# An antibody against a BON domain protein

The starting design is an antibody Fv set against the strands, a loop and a helix of its target, a BON domain-containing protein from Thermomonosporaceae.

Target: MTDVPGYLAAHIQERLAAVAHELGIRVDVHGDVVYLRGEVVTEERRRAVEDAARGAAEGHRIRNEVSVVSAREPEGEETLS

Starting design: VH: QVQLQQSGAELVRPGTSVKISCKASGYNFKDYLMGWVKQRPGHGLEWIGDILPAKGITNYNEKFKGKATLTADTSSSTAYMQLSSLTSEDSAVYFCATEKRGLLYWGQGTTLTVSS VL: DIQMTQSSSSFSVSLGDRTTITCKASEDVSKDVAWFQQKPGNAPRLLISGASTLQTGVPSRFSGSGSGKDYTLSITSLQTEDVATYYCQQAYSDVFTFGGGTKLEIK

Co-folded model of the target and the binder:
């Protein structure tokens, strides 16, 4: 090995699982850029994924292509209370 | 030796389009972002956007969406920027720049003059 | 967009002097700041990335520092070839933004 992209992608995926609690985000590294792809249910979780990736990016830029795919209203709670 | 060679100066009329080229050599063109920067006297430097040539993935400064279109031809190692609906505000020097741990390699610049 | 502000548009500086150019970001940019030197008729030249990492071939009299929103470029023992305009740039967001530039002139 000598390919920084392979090491970095694995490190970032480990951090996404450990810190942002997201297991389904794909990490691709091209040149000095880390691309994050996949789906989360809220914008807050999308930002948490980006923040976690920055913590392991080793000077790479982050391009957050994660989509928010919500099946419910972001601020609404159901009438459970 | 990394080299970015841009096409020559352009003098064009308002309302037309222009396409500026940036030919790369000396590095793996397809795997690094190619960015574009606008410079006008008194307005400093403005980032227009970038393209990843291998995938054709673009990212634009919202200010330039609809004005600039970035493309790349990996077979010729050449990036292109098309500017449309030209006005006097588009008169500037335009640079291409490759991102390798920052904006490290720059073209020589292409002067665009939009004259009414 | 993250605004980068260089408070001084120009300095007149004597050869051999130390000078400092400052740059303030509108929000925390986590040291993702670069500094460029530009001489008339030329493209910008990258001097420093990551707030403090000196690029290969850049003289050691150049240095950078800062964190959060506040960043500086220092030049010790100014030389004639250092007469140029200097720009800061944040690379924290997907959209790069540059400071307005600081022109160094010789007294």
């Amino acid at each position: 090995m000598t390919d920084v992209p392979g090491y970095l992608a694995a490190h970032i995926q480990e951090r996404l699982a450990a810190v942002a609690h997201e297991l389904g985000i794909r990490v691709d590294v091209h040149g000095d850029v880390v691309y994050l792809r996949g789906e989360v249910v809220t914008e807050e979780r999308r930002r948490a994924v980006e923040d976690a990736a920055r913590g392991a990016a080793e000077g790479h830029r982050i391009r957050n292509e994660v989509s928010v795919v919500s099946a419910r209203e972001p601020e609404g709670e159901e009438t459970l209370s | 030796q990394v080299q970015l060679q841009q096409s020559g100066a352009e003098l064009v009329r308002p309302g037309t389009s222009v396409k500026i080229s940036c030919k790369a050599s000396g590095y793996n063109f397809k795997d690094y972002l190619m960015g574009w920067v606008k410079q006008r006297p008194g307005h400093g430097l403005e980032w227009i956007g970038d393209i990843l040539p291998a995938k054709g993935i673009t990212n634009y400064n919202e200010k330039f969406k609809g004005k600039a279109t970035l493309t790349a031809d990996t077979s010729s190692s050449t990036a292109y920027m098309q500017l449309s609906s030209l006005t006097s505000e588009d008169s500037a020097v335009y640079f291409c720049a490759t991102e390798k741990r920052g904006l490290l390699y720059w073209g020589q610049g292409t002067t665009l003059t939009v004259s009414s | 967009d993250i605004q980068m502000t260089q408070s001084s548009s120009s300095f007149s500086v004597s050869l051999g002097d130390r000078t400092t150019i400052t740059c303030k970001a509108s929000e925390d940019v986590s040291k993702d700041v670069a500094w460029f030197q530009q001489k008339p008729g030329n493209a910008p030249r990258l001097l420093i990335s990551g707030a403090s990492t000196l690029q290969t071939g850049v003289p050691s009299r150049f240095s950078g520092s800062g964190s959060g929103k506040d960043y500086t470029l220092s030049i010790t023992s100014l030389q004639t070839e250092d007469v140029a305009t200097y720009y800061c740039q944040q690379a924290y967001s997907d959209v790069f933004t540059f400071g307005g530039g600081t022109k160094l002139e010789i007294k």

Numbering is sequential along each chain, and residues without a VH or VL label belong to the target. VH covers H30, G31, V33 and Y35, while VL reaches helical R54. Between them, VH D50, VH E99 and VL D94 form salt bridges with the strand arginines R61 and R63. All structures and outcomes here are computed, not measured.

## CDR-H2, CDR-L3 and their neighbours

Trial 1 makes VH L52->R and VL Y92->T. The leucine packs against H30 and Y35, and the tyrosine against R54. Do these mutations loosen the hold?

Prediction: Yes, the hold is reduced, and the starting design stays. No reliable pose emerges. Lost packing or added positive charge on an arginine-rich face may be responsible.

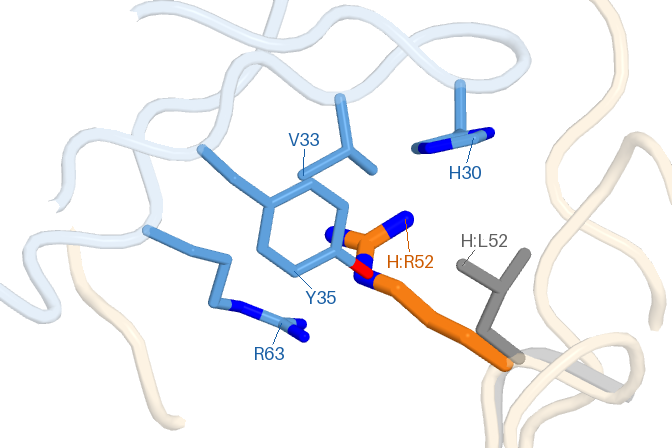
VH L52->R is overlaid on the earlier pose near H30, V33 and Y35, with the old side chain gray, the new orange and target residues blue. The close-ups each come from a single predicted structure, whose polar contacts are dashed; the discussion ignores those that don't recur across predictions.

Trial 2 makes VH K55->D and VL D94->N. The lysine grazes H30; the aspartate salt-bridges R63 and bonds to R61 through its backbone. Is binding lower or higher?

Prediction: Higher, and both mutations are kept. VH D55 has no steady contact, while VL N94 packs on R63 and hydrogen-bonds to it and to N64's backbone. Those bonds may outweigh the lost salt bridge, or the more negative CDR-H2 may help.

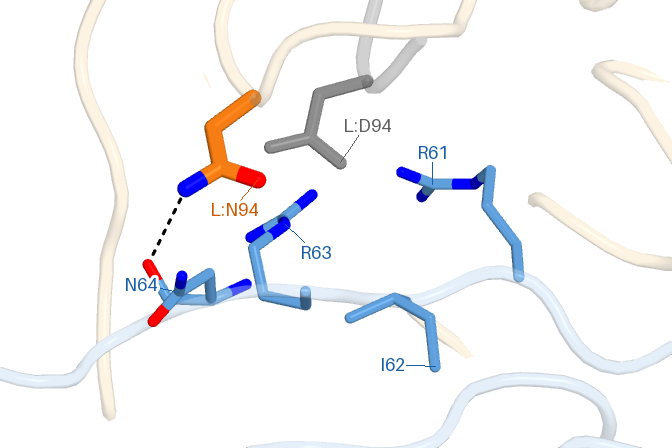
VL D94->N is shown with R61, R63 and N64.

Trial 3 makes VH I57->R and VH K100->F. The isoleucine brushes R37; the lysine has no lasting contact. Would this variant bind more weakly or more strongly than the best design so far?

Prediction: Much more weakly, with no dependable placement, so it is dropped. R37 might repel the new arginine, or the phenylalanine might disturb CDR-H3.

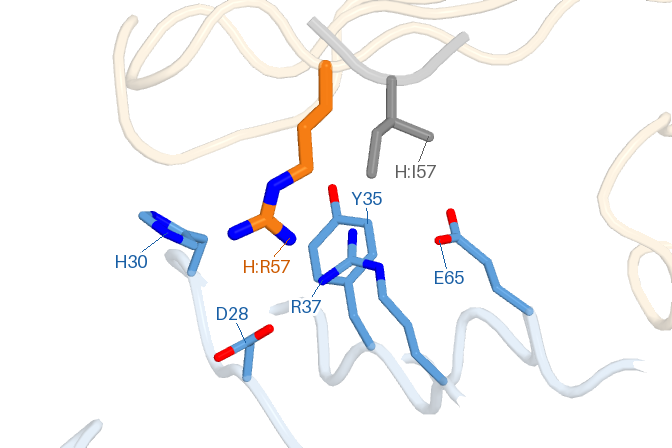
VH I57->R is shown with H30, Y35 and R37.

Trial 4 makes VH L52->W, VH E99->Y and VL Y92->E. The old residues respectively pack on H30 and Y35, salt-bridge R61, and lie against R54. Does the grip suffer?

Prediction: Yes, badly. The pose is uncertain and nothing is kept. R61 loses an acidic partner, and tryptophan may crowd the strands.

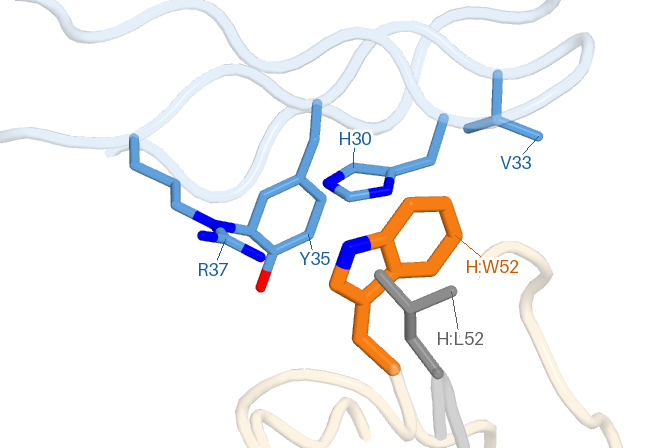
VH L52->W is shown with H30, V33 and Y35.

Trial 5 makes VL D32->Q, VL N94->Y and VL F96->S. The aspartate has no steady partner, the asparagine bonds to R63 and N64, and the phenylalanine rests against R61. Does binding fall or rise?

Prediction: It falls sharply, with no convincing pose, and the variant is discarded. Serine probably cannot replace the ring beside R61, and tyrosine may not reproduce the asparagine's bonds.

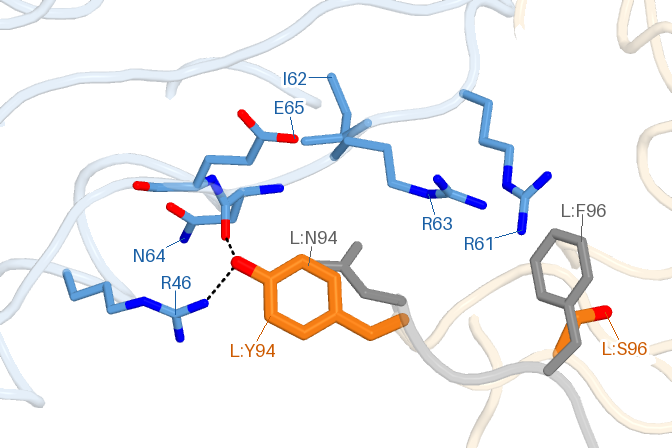
VL N94->Y and VL F96->S are shown with R61, R63 and N64.

Trial 6 makes VH D50->S, VH D55->Q and VL S93->R. VH D50 salt-bridges R63, VH D55 has no firm contact, and VL S93 skims R61. Would binding be weaker or stronger?

Prediction: Far weaker, most likely, so the trial 2 design stays. The binder finds no clear position, plausibly because every mutation makes it less negative opposite a positive surface.

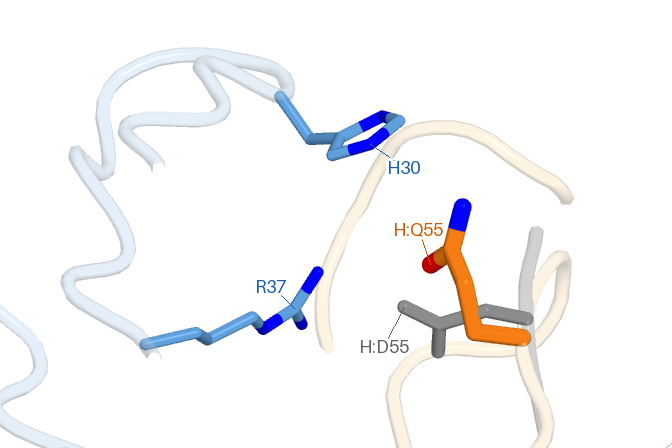
VH D55->Q is overlaid on the earlier pose near H30 and R37.

## CDR-H3 and the central arginines

Trial 7 makes VH E99->D and VH G102->S. The glutamate salt-bridges R61; the glycine has no stable contact. Does this weaken the hold?

Prediction: No, it becomes much firmer, and both mutations carry forward. VH D99 keeps the salt bridge and VH S102 grazes R61. R61 also gains a salt bridge with VL D32 and a bond to the VH R101 backbone, while the VL A91 backbone bonds to R54. The shorter acid may seat R61 between both chains, though the serine could contribute.

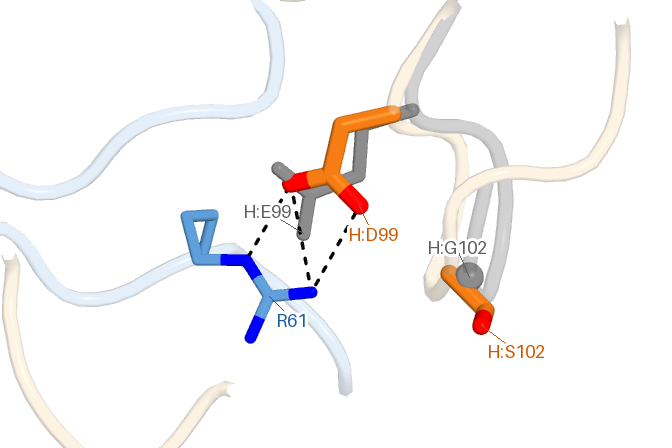
VH E99->D and VH G102->S are shown with R61, the old binder overlaid on the new pose.

Trial 8 makes VH D99->S and VL N94->R. The aspartate pairs with R61; the asparagine packs on R63 and bonds to N64's backbone. Is binding lower or higher?

Prediction: Much lower, with no trustworthy pose, and neither mutation is kept. Removing an acid from R61 and putting positive charge beside R63 could both hurt.

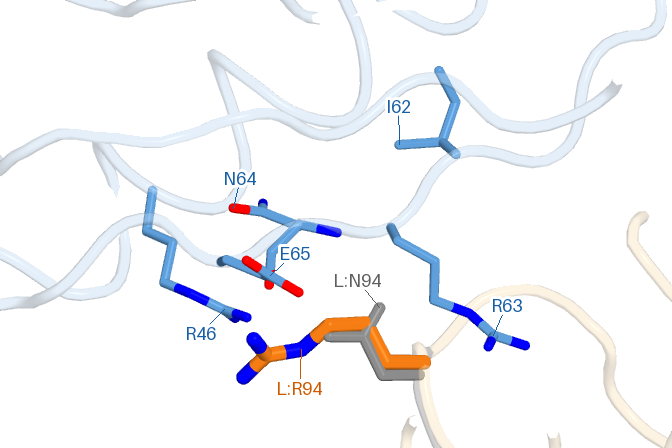
VL N94->R is overlaid on the earlier pose near R63 and N64.

## The helix and the opposite edge

Trial 9 makes VH N59->Q, VL A91->W and VL Y92->P. The asparagine brushes R63, and the alanine's backbone bonds to R54 and R61. The tyrosine now lies along R47, E50 and R54, hydrogen-bonding to D51 and, through its backbone, R54. Would the variant bind less or more tightly?

Prediction: Far less tightly, so it is set aside. Its placement is unresolved. Proline removes the ring covering the helix and may bend CDR-L3, while tryptophan may not fit.

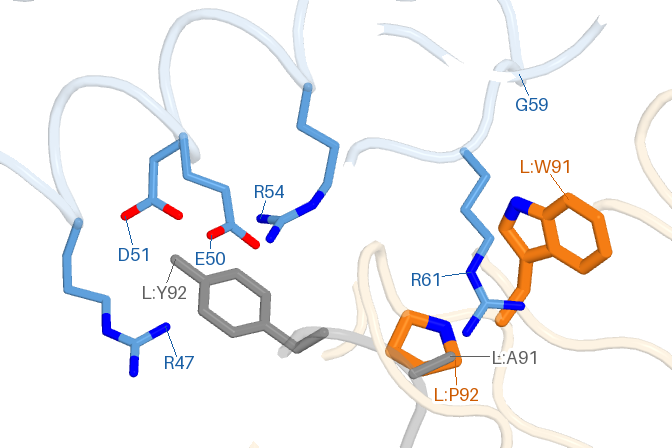
VL A91->W and VL Y92->P are shown with R47, D51, R54 and R61.

Trial 10 makes VH I57->V, VH N59->R and VL D28->R. The old residues respectively pack on Y35, graze R63, and bond to R47 through the backbone. Is the hold reduced?

Prediction: Yes, greatly. No credible pose appears, and the variant is dropped. Both new arginines would sit near target arginines, suggesting repulsion.

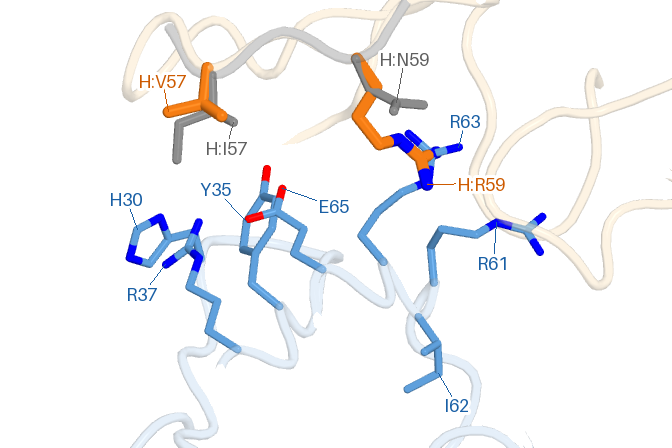
VH I57->V and VH N59->R are overlaid on the earlier pose near Y35, R37 and R63.

Trial 11 makes VH L33->V, VH I57->T and VL S30->W. The leucine packs on V33 and R61, the isoleucine on Y35, and the serine just reaches R47 and D51. Does binding go down or up?

Prediction: Well down, and nothing is kept. The pose shifts: VH V33 bonds through its backbone to target D32, VH T57 bonds to R61, and VL W30 finds no steady partner. VH D55 loses the contact it had developed with H30, and VH R101 its bond to R61. The new bonds apparently cannot repay these losses and the missing hydrophobic packing.

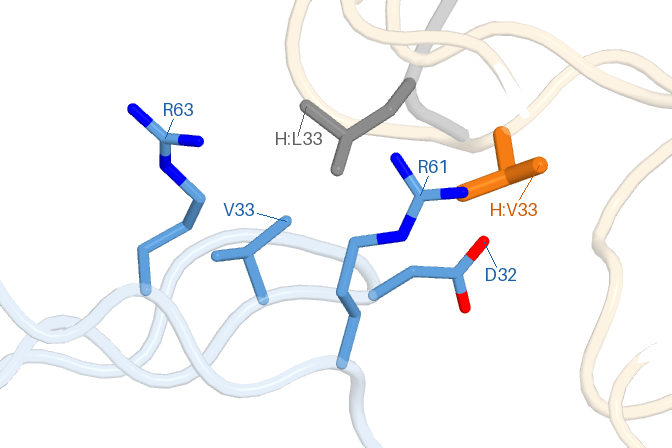
VH L33->V is shown with target D32, V33 and R61.

Trial 12 makes VL Y92->S and VL N94->S. The tyrosine covers the helix; the asparagine meets R63 and N64. Would binding be weaker or stronger?

Prediction: Much weaker, most likely, with no settled pose, so it is discarded. Serine can hydrogen-bond but is probably too short to preserve these contacts.

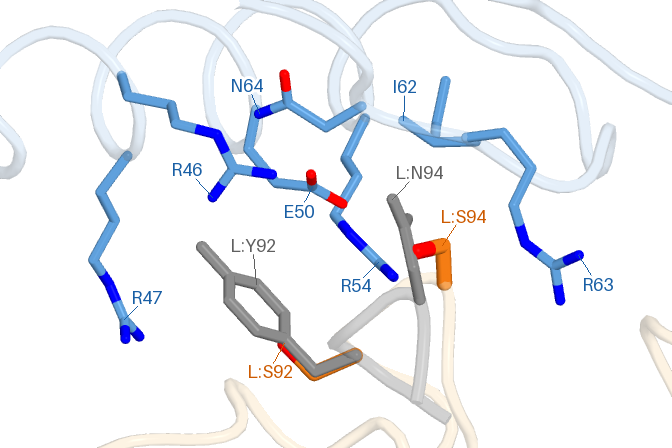
VL Y92->S and VL N94->S are overlaid on the earlier pose near R47, R54, R63 and N64.

Trial 13 makes VH D31->R, VH L33->E and VL A91->V. The aspartate packs on G31 and shares a backbone bond with target D32. The leucine touches V33 and R61, and the alanine's backbone bonds to R54 and R61. Does the grip loosen?

Prediction: Yes, severely, and the trial 7 design stays. The pose is in doubt. Glutamate may suit hydrophobic V33 poorly despite the nearby R61, and the new valine may crowd CDR-L3.

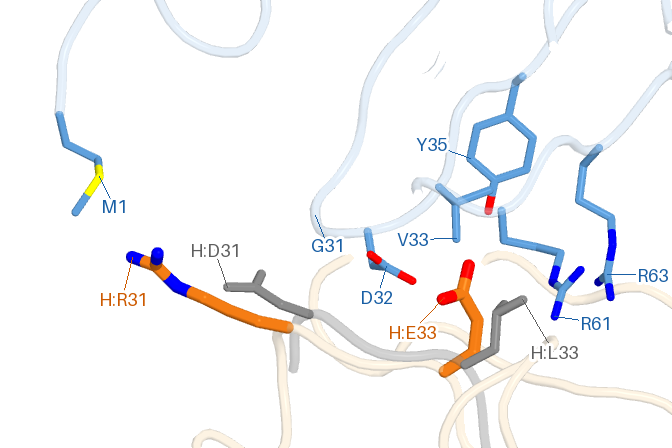
VH D31->R and VH L33->E are overlaid on the earlier pose near G31, target D32, V33 and R61.

## Where VH and VL meet at R61

Trial 14 makes VH A54->V, VH S102->R and VL A91->G. VH A54 has no steady contact, VH S102 grazes R61, and the VL A91 backbone bonds to R54 and R61. Is binding lower or higher?

Prediction: Higher, and all three mutations are kept. VH V54 packs on H30, VL G91 retains the backbone bonds, and VH R102 packs on R61 despite their shared charge. VH D99 now sits near the similarly charged target D32, and VH R101 releases G59 and R61. Added packing may outweigh these costs, but no mutation can be credited alone.

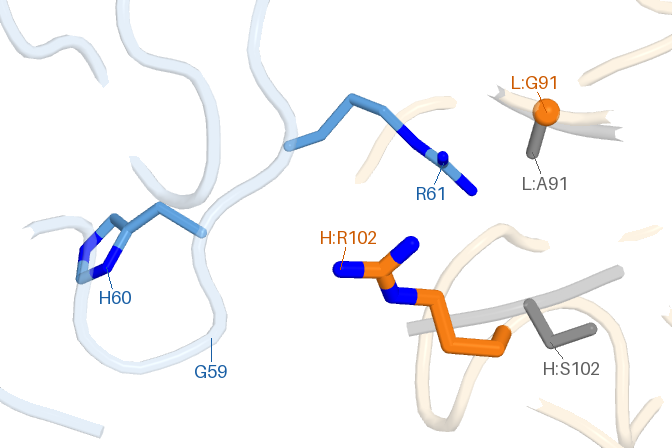
VH S102->R and VL A91->G are shown with G59, H60 and R61.

Trial 15 makes VH R102->K and VL D32->E. The arginine lies against R61; the aspartate salt-bridges R54 and R61. Would this variant bind more weakly or more strongly than the best design so far?

Prediction: Far more weakly, so it is dropped. VH K102 has no lasting contact and VL E32 only brushes R54. VH D99 loses its salt bridge, VH V54 its packing on H30, and VL D28 its packing on R47. Charges are unchanged, so side-chain shape and length probably matter.

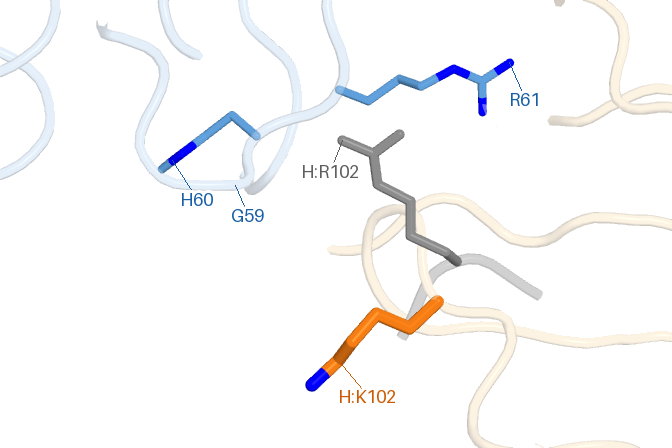
VH R102->K is shown with G59, H60 and R61.

## What this target wants

The best design overall comes from trial 14 and is predicted to bind far better than the start. It carries VH A54->V, K55->D, E99->D and G102->R, with VL A91->G and D94->N.

Final design: VH: QVQLQQSGAELVRPGTSVKISCKASGYNFKDYLMGWVKQRPGHGLEWIGDILPVDGITNYNEKFKGKATLTADTSSSTAYMQLSSLTSEDSAVYFCATDKRRLLYWGQGTTLTVSS VL: DIQMTQSSSSFSVSLGDRTTITCKASEDVSKDVAWFQQKPGNAPRLLISGASTLQTGVPSRFSGSGSGKDYTLSITSLQTEDVATYYCQQGYSNVFTFGGGTKLEIK

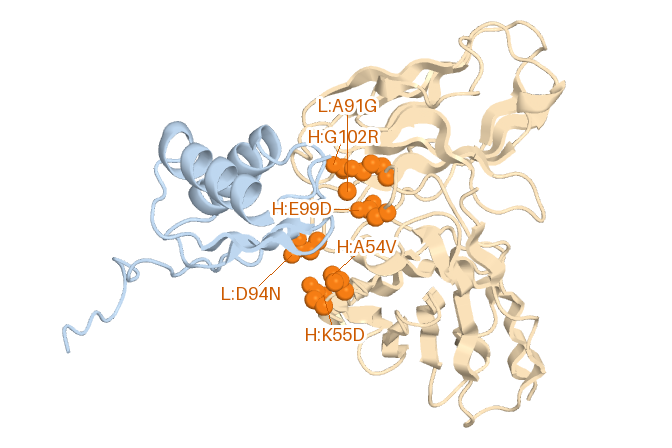
The final complex shows the target in pale blue, the binder in pale orange and side chains changed from the start as orange spheres.

The predictions favor short acids facing the target's arginines: VH D99 at R61, VL D32 at R54 and R61, VH D50 at R63, and VL D28 at R47. R61 is the centre, also enclosed by VH L33, VH R102 and VL F96. Around it, they favor aromatic VL Y92 along the helix, a small residue at VL 91, and the hydrogen-bonding amide of VL N94 at R63 and N64. The patch of H30, V33 and Y35 suits aliphatic VH L33, L52, V54 and I57, with VH D55 adding hydrogen bonds.

They disfavor removing those acids, trimming the packing residues, adding bulk at VH 52, VL 91 or VL 94, and introducing arginines, with VH 102 the exception. Even swaps that preserve charge need care near R61. Because every trial combines mutations, these preferences for individual positions remain inferences.